The target is an ABM domain-containing protein.

Target sequence: MSNIVELASFYLKKEVSLPDFFQVSDKFNSEFLSVQKGYISRKLLVNGEKWLDLVIWETMEDAQNAVKEFYNSKPALEYASFMLENEGDLLHFSVQKSY

Starting minibinder sequence: DQEEEEEEREERIRRILRFMLSAFRFFLRHFLRALREIIAEEHHHHGDHHEEEIERKMEMLREMFRNFMNVMRNLLKEILEEIEELEQQ

Modelled complex:
């Protein structure tokens, strides 16, 4: 079983302050992501205005279960409320080789 | 005083409503996008493996919808509790 790389891209709403965004991100991490089965690690990245959540999962099943549970989590939806609703992607990749 | 308490309660209700609207727009976009992708797959492919994958994706969408509606229901309960407190004051 290969690990899964999750790439969630998004843009922030206008007038969002980074301190406020990092607060909801921290809460999302501690209350949702870190307690999901199969969660390994996360990096929150930015290039210009485009943000990327890079999350590593043990299995595709674990990643897919987390997607379903996202919508049952107030901290996760609160984190998402900072994002532009009409933009972004969620992609899952199986690691084929690590160097 | 009582007027300040009512204004604070009204503002809490507004914040919950704004959050619900934002969460709903986010959910709806992803839900509809996923649904359109499933419909596109049905038009391109016919086969037993393809049909099983489509049904799995549909079940995932149903579960996402149930989960989201549960959160929305709980937020509505919070709003109703705040409204009841305003009526008592």
């Amino acid at each position: 079983m290969s690990n899964i790389v999750e790439l969630a891209s998004f843009y922030l709403k206008k007038e969002v302050s980074l301190p406020d965004f990092f607060q909801v991100s921290d809460k999302f991490n501690s209350e949702f992501l870190s307690v999901q089965k199969g969660y390994i690690s996360r990096k929150l990245l930015v290039n210009g205005e485009k943000w990327l959540d890079l999350v590593i999962w043990e299995t595709m099943e674990d990643a897919q279960n987390a997607v379903k549970e996202f919508y049952n989590s107030k901290p996760a939806l609160e984190y998402a409320s900072f994002m532009l609703e009409n933009e972004g992607d969620l992609l899952h990749f199986s690691v084929q080789k690590s160097y | 005083d009582q007027e300040e308490e009512e204004e604070e309660r009204e503002e809490r209700i507004r914040r919950i409503l704004r959050f619900m609207l934002s969460a709903f727009r986010f959910f709806l976009r992803h839900f509809l996008r996923a649904l359109r992708e499933i419909i596109a797959e049905e038009h391109h492919h016919h086969g037993d493996h393809h049909e099983e994958e489509i049904e799995r994706k549909m079940e995932m969408l149903r579960e996402m919808f149930r989960n989201f509606m549960n959160v929305m229901r709980n937020l509505l309960k919070e709003i109703l509790e705040e409204i009841e407190e305003l009526e008592q004051q």

All structures and changes in binding described here come from computation, not from measurement.

## Round 1

Arg56, in the binder's second helix, has no steady contact with the target. What does R56Q do?

Prediction: Binding is essentially unchanged. Gln56 makes no lasting contact either, so the charge here probably matters little. The starting design remains the parent, on which the next substitutions are made.

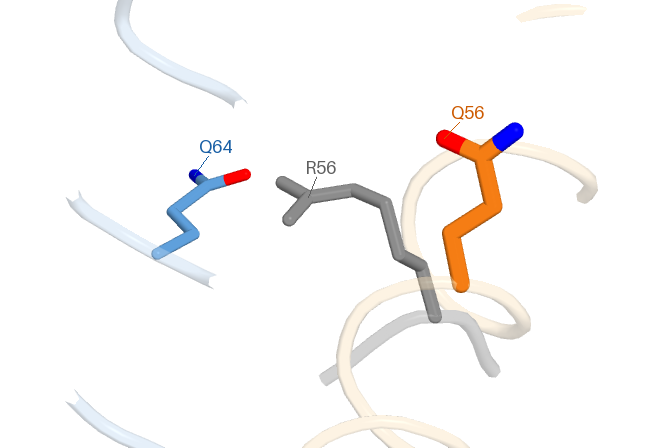
R56Q near target Gln64, with the old side chain in gray, the new one in orange and target residues in blue. Throughout, dashed lines are the polar contacts of just the one model drawn; the text goes by what most predictions agree on, which may be fewer bonds.

## Round 2

In the binder's first helix, Arg29 hydrogen-bonds to the backbone of the target's Glu85–Gly88 loop, while Arg33 bonds to the Gly88 backbone and pairs with Asp89. In the second, Glu63 forms a salt bridge with target Lys68. How does R29K/R33K/E63R fare?

Prediction: The modelled interaction gets much weaker, with no reliable pose. Lysine keeps arginine's charge but offers fewer hydrogen bonds, and Arg63 may repel Lys68. Their separate effects are unknown.

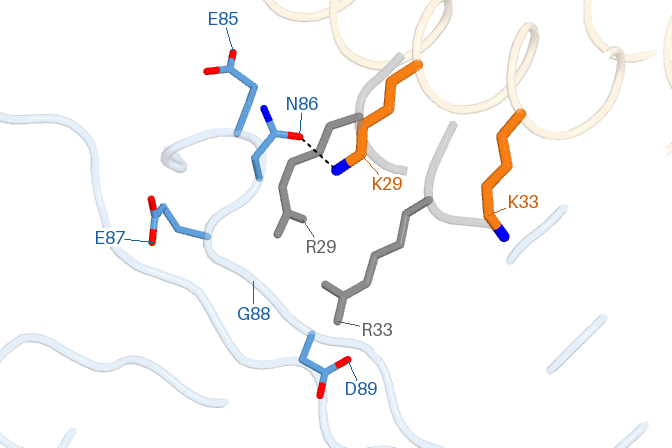
R29K and R33K beside target residues Glu85 to Asp89.

## Round 3

Binder Phe19, in the first helix, rests against target Lys74, Leu77, Glu78 and Ser81. Asn70, in the second, only grazes target Asn72. What follows from F19W/N70S?

Prediction: This is a poorer predicted binder, and its placement is uncertain. Tryptophan may be too bulky for the site, though Ser70 could also contribute.

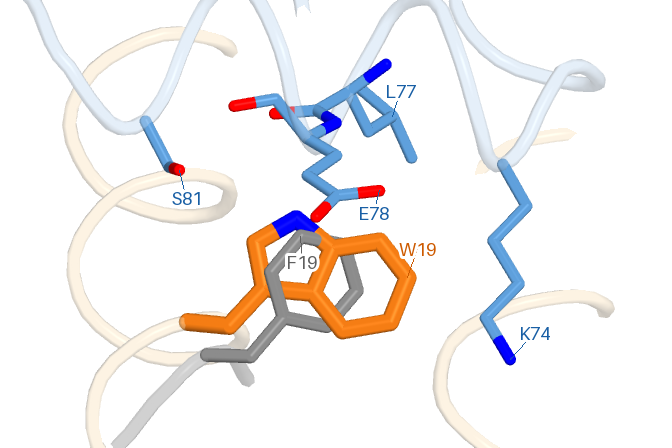
F19W with target Lys74, Leu77, Glu78 and Ser81.

## Round 4

Binder Arg29 bonds along the target's Glu85–Gly88 loop, and Leu75, in the second helix, brushes target Lys74. What is the effect of R29Q/L75F?

Prediction: The pair is expected to reduce affinity. Gln29 touches only Glu85 and Asn86, without the backbone hydrogen bonds. Phe75 settles against Lys74, while binder Phe19 loses that contact. Reduced coverage of the loop is one plausible cause.

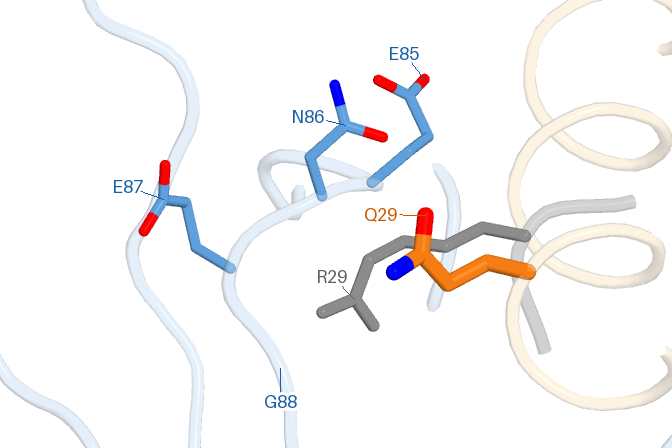
R29Q against the target's Glu85–Gly88 loop.

## Round 5

Ser22, in the binder's first helix, hydrogen-bonds to target Lys13, Glu85 and the Ser81 backbone. Met60, in the second, lies against target Val67 and Lys68. What happens with S22R/M60L?

Prediction: Predicted binding is weaker. Arg22 loses the hydrogen bonds and brings a positive charge near Lys13, and Leu60 reaches Lys68 but not Val67. Either could account for the decline.

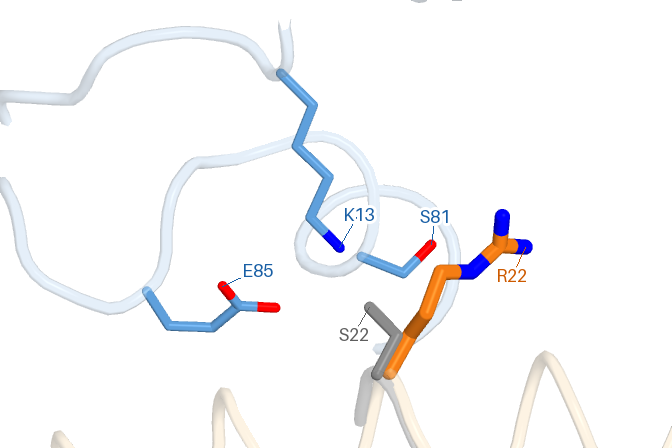
S22R among target Lys13, Ser81 and Glu85.

## Round 6

Binder Phe26, in the first helix, nestles against target Phe70, Tyr71 and Ala80. What does adding a hydroxyl through F26Y do?

Prediction: The modelled interaction holds steady. Tyr26 keeps the same partners, suggesting that the ring does the work and the hydroxyl is merely tolerated. The parent retains Phe26.

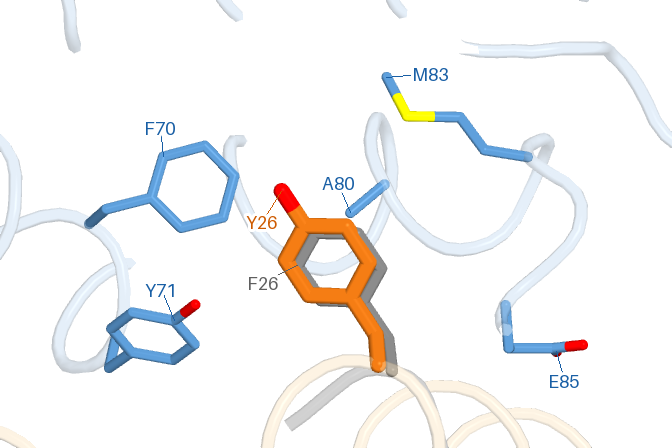
F26Y with target Phe70, Tyr71, Ala80, Met83 and Glu85.

## Round 7

Asn67, in the binder's second helix, hydrogen-bonds to the backbone of target Lys68 and touches Tyr71 and Asn72. How does N67Y compare?

Prediction: It is a poorer predicted binder. Tyr67 lies against Lys68, Glu69 and Asn72 but gives up the hydrogen bond, and binder Met60 loses target Val67. A compact amide seems to fit this spot better than a large ring.

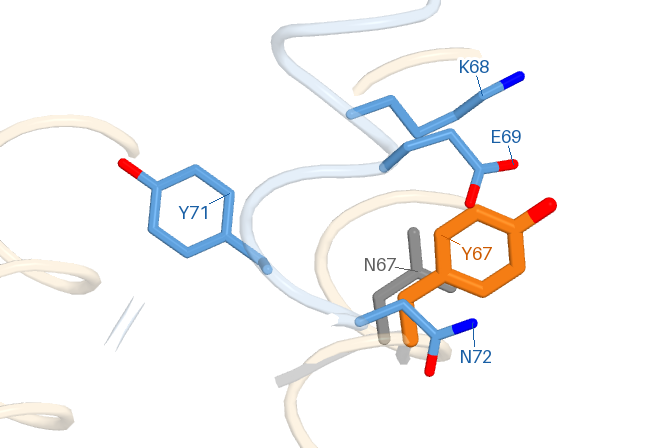
N67Y beside target Lys68, Glu69, Tyr71 and Asn72.

## Round 8

Binder Arg25, in the first helix, leans on target Glu85. Phe68, in the second, contacts target Tyr71 and Leu77, with a backbone hydrogen bond to Tyr71. What comes of R25M/F68Y?

Prediction: Affinity is expected to fall sharply, and no dependable pose emerges. A hydroxyl may be costly in the hydrophobic surroundings of position 68, but removing a positive charge near Glu85 could matter too.

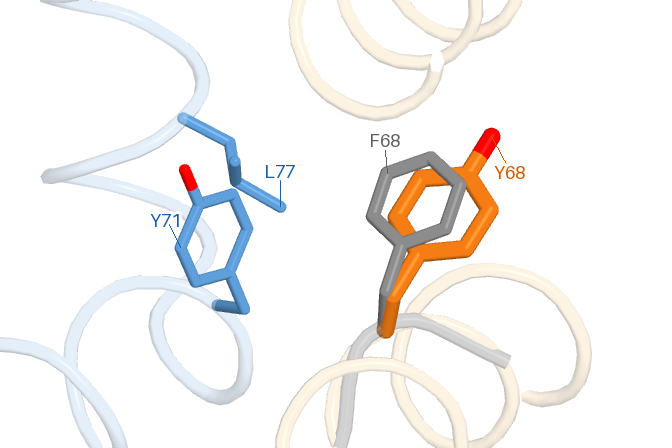
F68Y with target Tyr71 and Leu77.

## Round 9

Binder Arg29 both rests on the target's Glu85–Gly88 loop and hydrogen-bonds to its backbone. What does R29F alone do?

Prediction: The modelled interaction gets much stronger. Phe29 lies along the whole Glu85–Gly88 stretch without those bonds, and binder His30 now touches Gly88. A broad, rigid ring may cover the loop at less cost in desolvation and flexibility than arginine. This design becomes the parent.

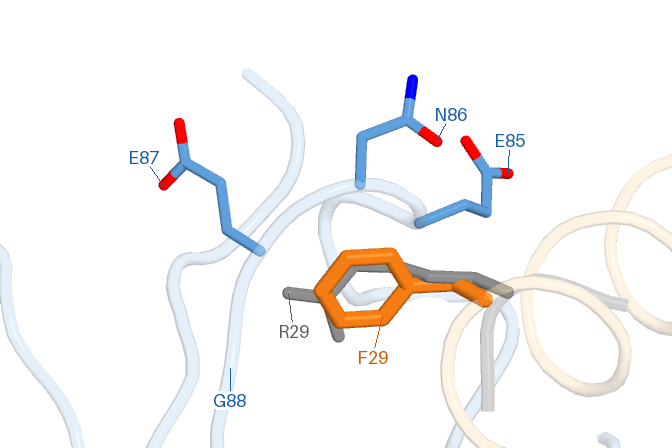
R29F against target Glu85, Asn86, Glu87 and Gly88.

## Round 10

Arg73, in the binder's second helix, makes no persistent target contact. Does R73G matter?

Prediction: Predicted binding stays about level. Gly73 is likewise out of contact, and glycine's tendency to loosen helices has no evident effect here. The parent keeps Arg73.

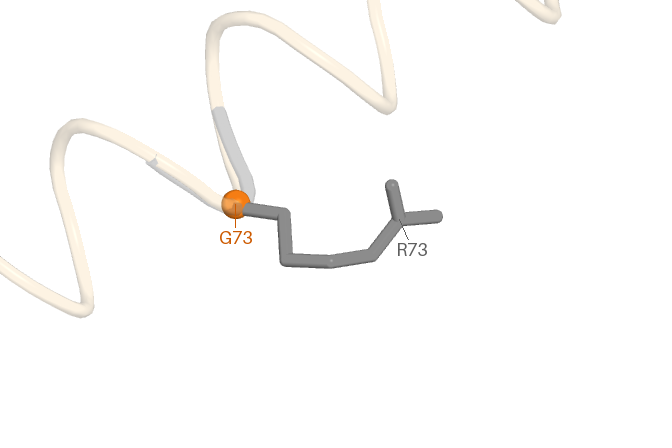
R73G, with no target residue close enough to draw.

## Round 11

Binder Ser22 hydrogen-bonds to target Lys13 and Glu85, Phe26 sits against Phe70, Tyr71 and Ala80, and Asn67 bonds to the Lys68 backbone. What does S22R/F26H/N67Q do?

Prediction: The variant is a far poorer predicted binder and cannot be placed with confidence. Arginine may repel Lys13, histidine is more polar than phenylalanine, and glutamine may overreach the backbone bond. No single cause can be picked out.

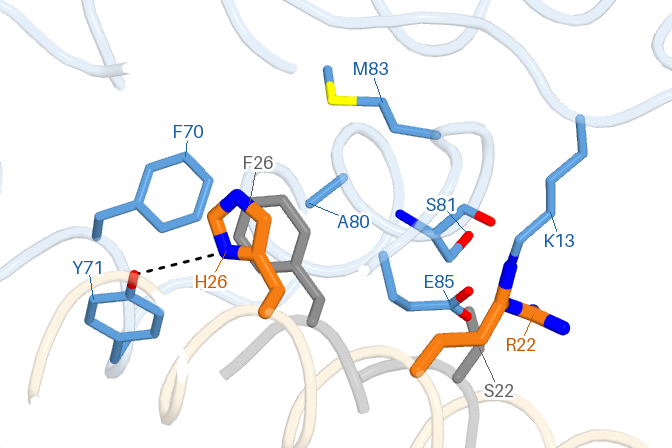
F26H and S22R with target residues including Lys13, Phe70, Tyr71, Ala80 and Glu85.

## Round 12

Binder Phe29 covers the target's Glu85–Gly88 loop, and Phe68 meets target Tyr71 and Leu77. How does F29S/F68R fare?

Prediction: Predicted binding is much weaker, leaving no trustworthy pose. Serine is probably too small to cover the loop, while arginine brings charge to a hydrophobic patch. Either or both may be responsible.

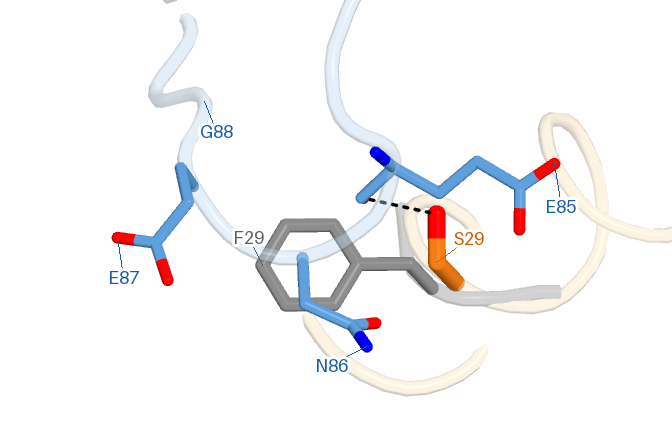
F29S beside the target's Glu85–Gly88 loop.

## Round 13

Ala23, in the binder's first helix, has no stable contact with the target. What is the effect of A23S?

Prediction: Little change in affinity is expected. Ser23 just brushes target Leu77, so either small side chain appears to fit. Ala23 stays in the parent.

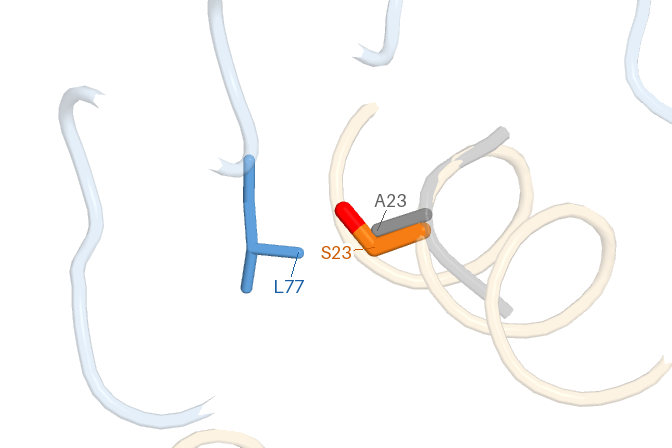
A23S near target Leu77.

## Round 14

In the binder's second helix, Glu63 pairs with target Lys68, and Glu78 now only skims target Lys74. What happens when E63R/E78R reverses both charges?

Prediction: The modelled interaction gets far weaker, and the binder's position becomes uncertain. Each arginine would sit near a target lysine, making repulsion a likely explanation.

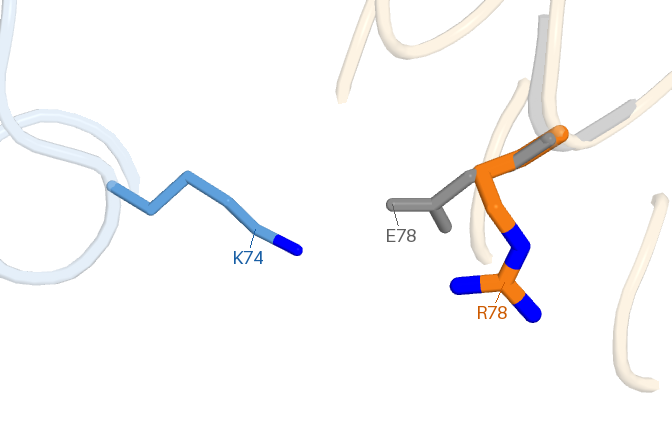
E78R near target Lys74, with the variant laid onto the parent's pose.

## Round 15

Further contacts from the binder's second helix come from Val71, against target Asn72, and Leu75, against target Lys74. What does V71W/L75E do?

Prediction: The pair is expected to enhance affinity. Trp71 contacts Asn72 and Leu77 and has a backbone hydrogen bond with Asn72, which binder Asn70 now also bonds to. Glu75 only grazes Lys74. The larger ring may fill spare room, though a favorable charge at 75 could help as well. Both substitutions enter the parent.

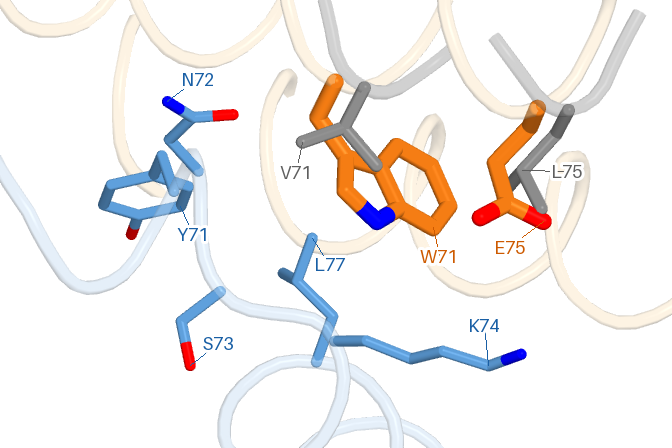
V71W and L75E with target Tyr71 to Lys74 and Leu77.

## Round 16

Binder Ser22 bonds to target Lys13 and Glu85, His30 touches Gly88, and Trp71 lies on Asn72 and Leu77. How does S22T/H30L/W71K compare?

Prediction: It is a much poorer predicted binder, with no convincing pose. Replacing a ring with a positive charge near target Lys74 is a plausible cause, but Thr22 and Leu30 cannot be excluded.

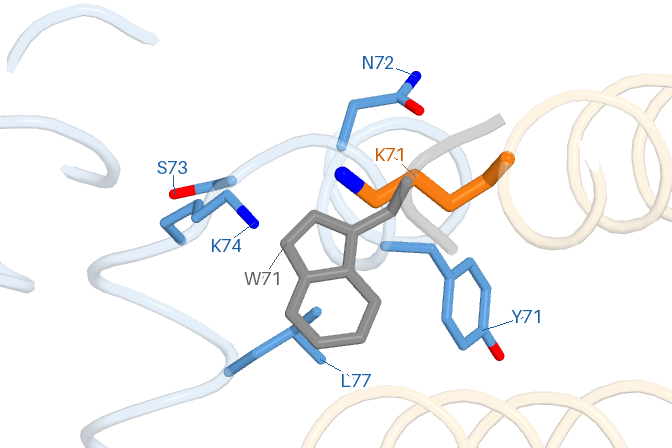
W71K with target Tyr71 to Lys74 and Leu77.

## Round 17

Binder Glu63 lies against target Lys68 and forms a salt bridge with it. What follows from E63Y alone?

Prediction: Predicted binding is weaker. Tyr63 still touches Lys68 but cannot pair with its charge, and binder Asn70 loses its packing against target Asn72. Contact with this lysine apparently does not replace the salt bridge.

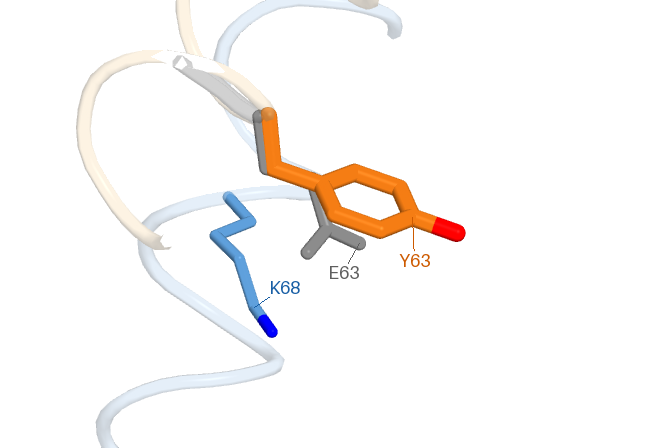
E63Y beside target Lys68.

## Round 18

Binder Phe19 contacts target Lys74, Leu77, Glu78 and Ser81, and Trp71 contacts Asn72 and Leu77. His50, in the second helix, has no steady target partner. What comes of F19L/H50V/W71F?

Prediction: The modelled interaction gets stronger. Leu19 keeps all its predecessor's partners except Ser81, and Val50 stays out of contact. Phe71 retains the backbone bond with Asn72 and rests on Lys74 and Leu77, while binder Glu75 gains a salt bridge to Lys74. Slimmer side chains may let the helices seat better, though no substitution can be credited alone. All three pass into the parent.

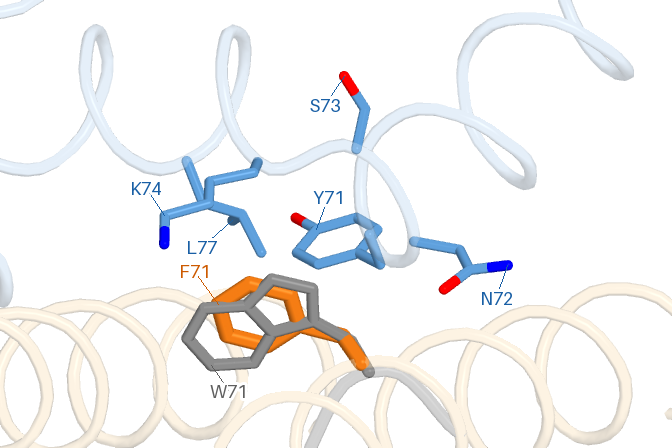
W71F with target Tyr71 to Lys74 and Leu77.

## Round 19

Binder Glu63 pairs with target Lys68, and Phe71 sits against target Lys74 and Leu77. What is the effect of E63K/F71L?

Prediction: The pair is expected to reduce affinity greatly. Lys63 touches Lys68 with no salt bridge. Leu71 contacts Asn72 and Leu77 but loses Lys74 and the backbone bond, and binder Asn70 lets go of Asn72. Charge reversal and loss of the ring may both contribute.

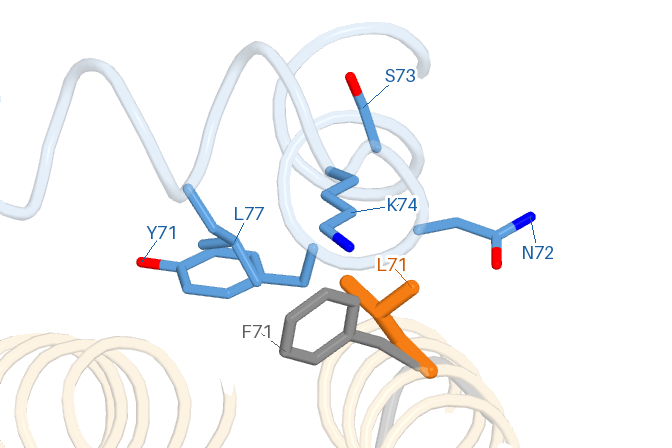
F71L with target Tyr71 to Lys74 and Leu77.

## The final design

The best design comes from round 18 and carries F19L/R29F/H50V/V71F/L75E relative to the start. Its predicted binding is much stronger than the starting design's, and its interface is modelled with confidence.

Final sequence: DQEEEEEEREERIRRILRLMLSAFRFFLFHFLRALREIIAEEHHHHGDHVEEEIERKMEMLREMFRNFMNFMRNELKEILEEIEELEQQ

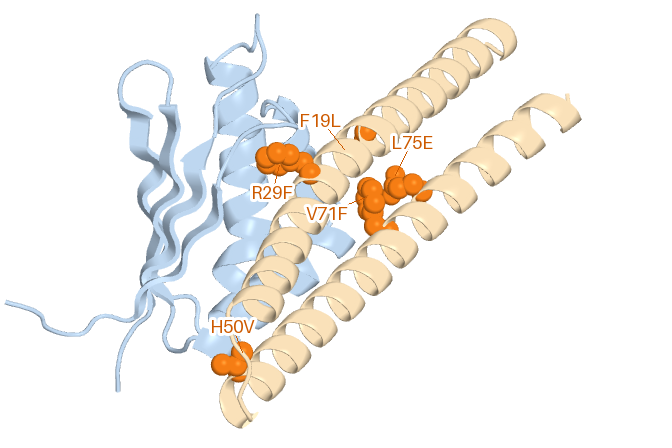
The final complex, with the target in pale blue, the binder in pale orange and side chains that differ from the start as orange spheres.

## What this target wants

The predictions favor a hydrophobic center over target Phe70, Tyr71, Leu77 and Ala80, supplied by binder Phe26, Phe27, Met64 and Phe68, with Leu19 and an aromatic ring at 71 alongside. Tyrosine is tolerated at 26. The clearest gain from a single substitution comes from phenylalanine at 29, lying over the target's Glu85–Gly88 loop.

Around this center they favor acidic side chains facing the target's lysines: binder Glu63 for Lys68, and Glu75 and Glu78 for Lys74. Binder Arg33 complements target Asp89, and the small polar Ser22 and Asn67 supply hydrogen bonds. Binder positions 56 and 73 appear to matter little.

Tyrosine at binder position 63 or 67 weakens predicted binding on its own. Also best avoided are positive charges at 22, 63, 71 or 78, tryptophan at 19, serine at 29 and more polar side chains at 68, although these were tested only alongside other substitutions.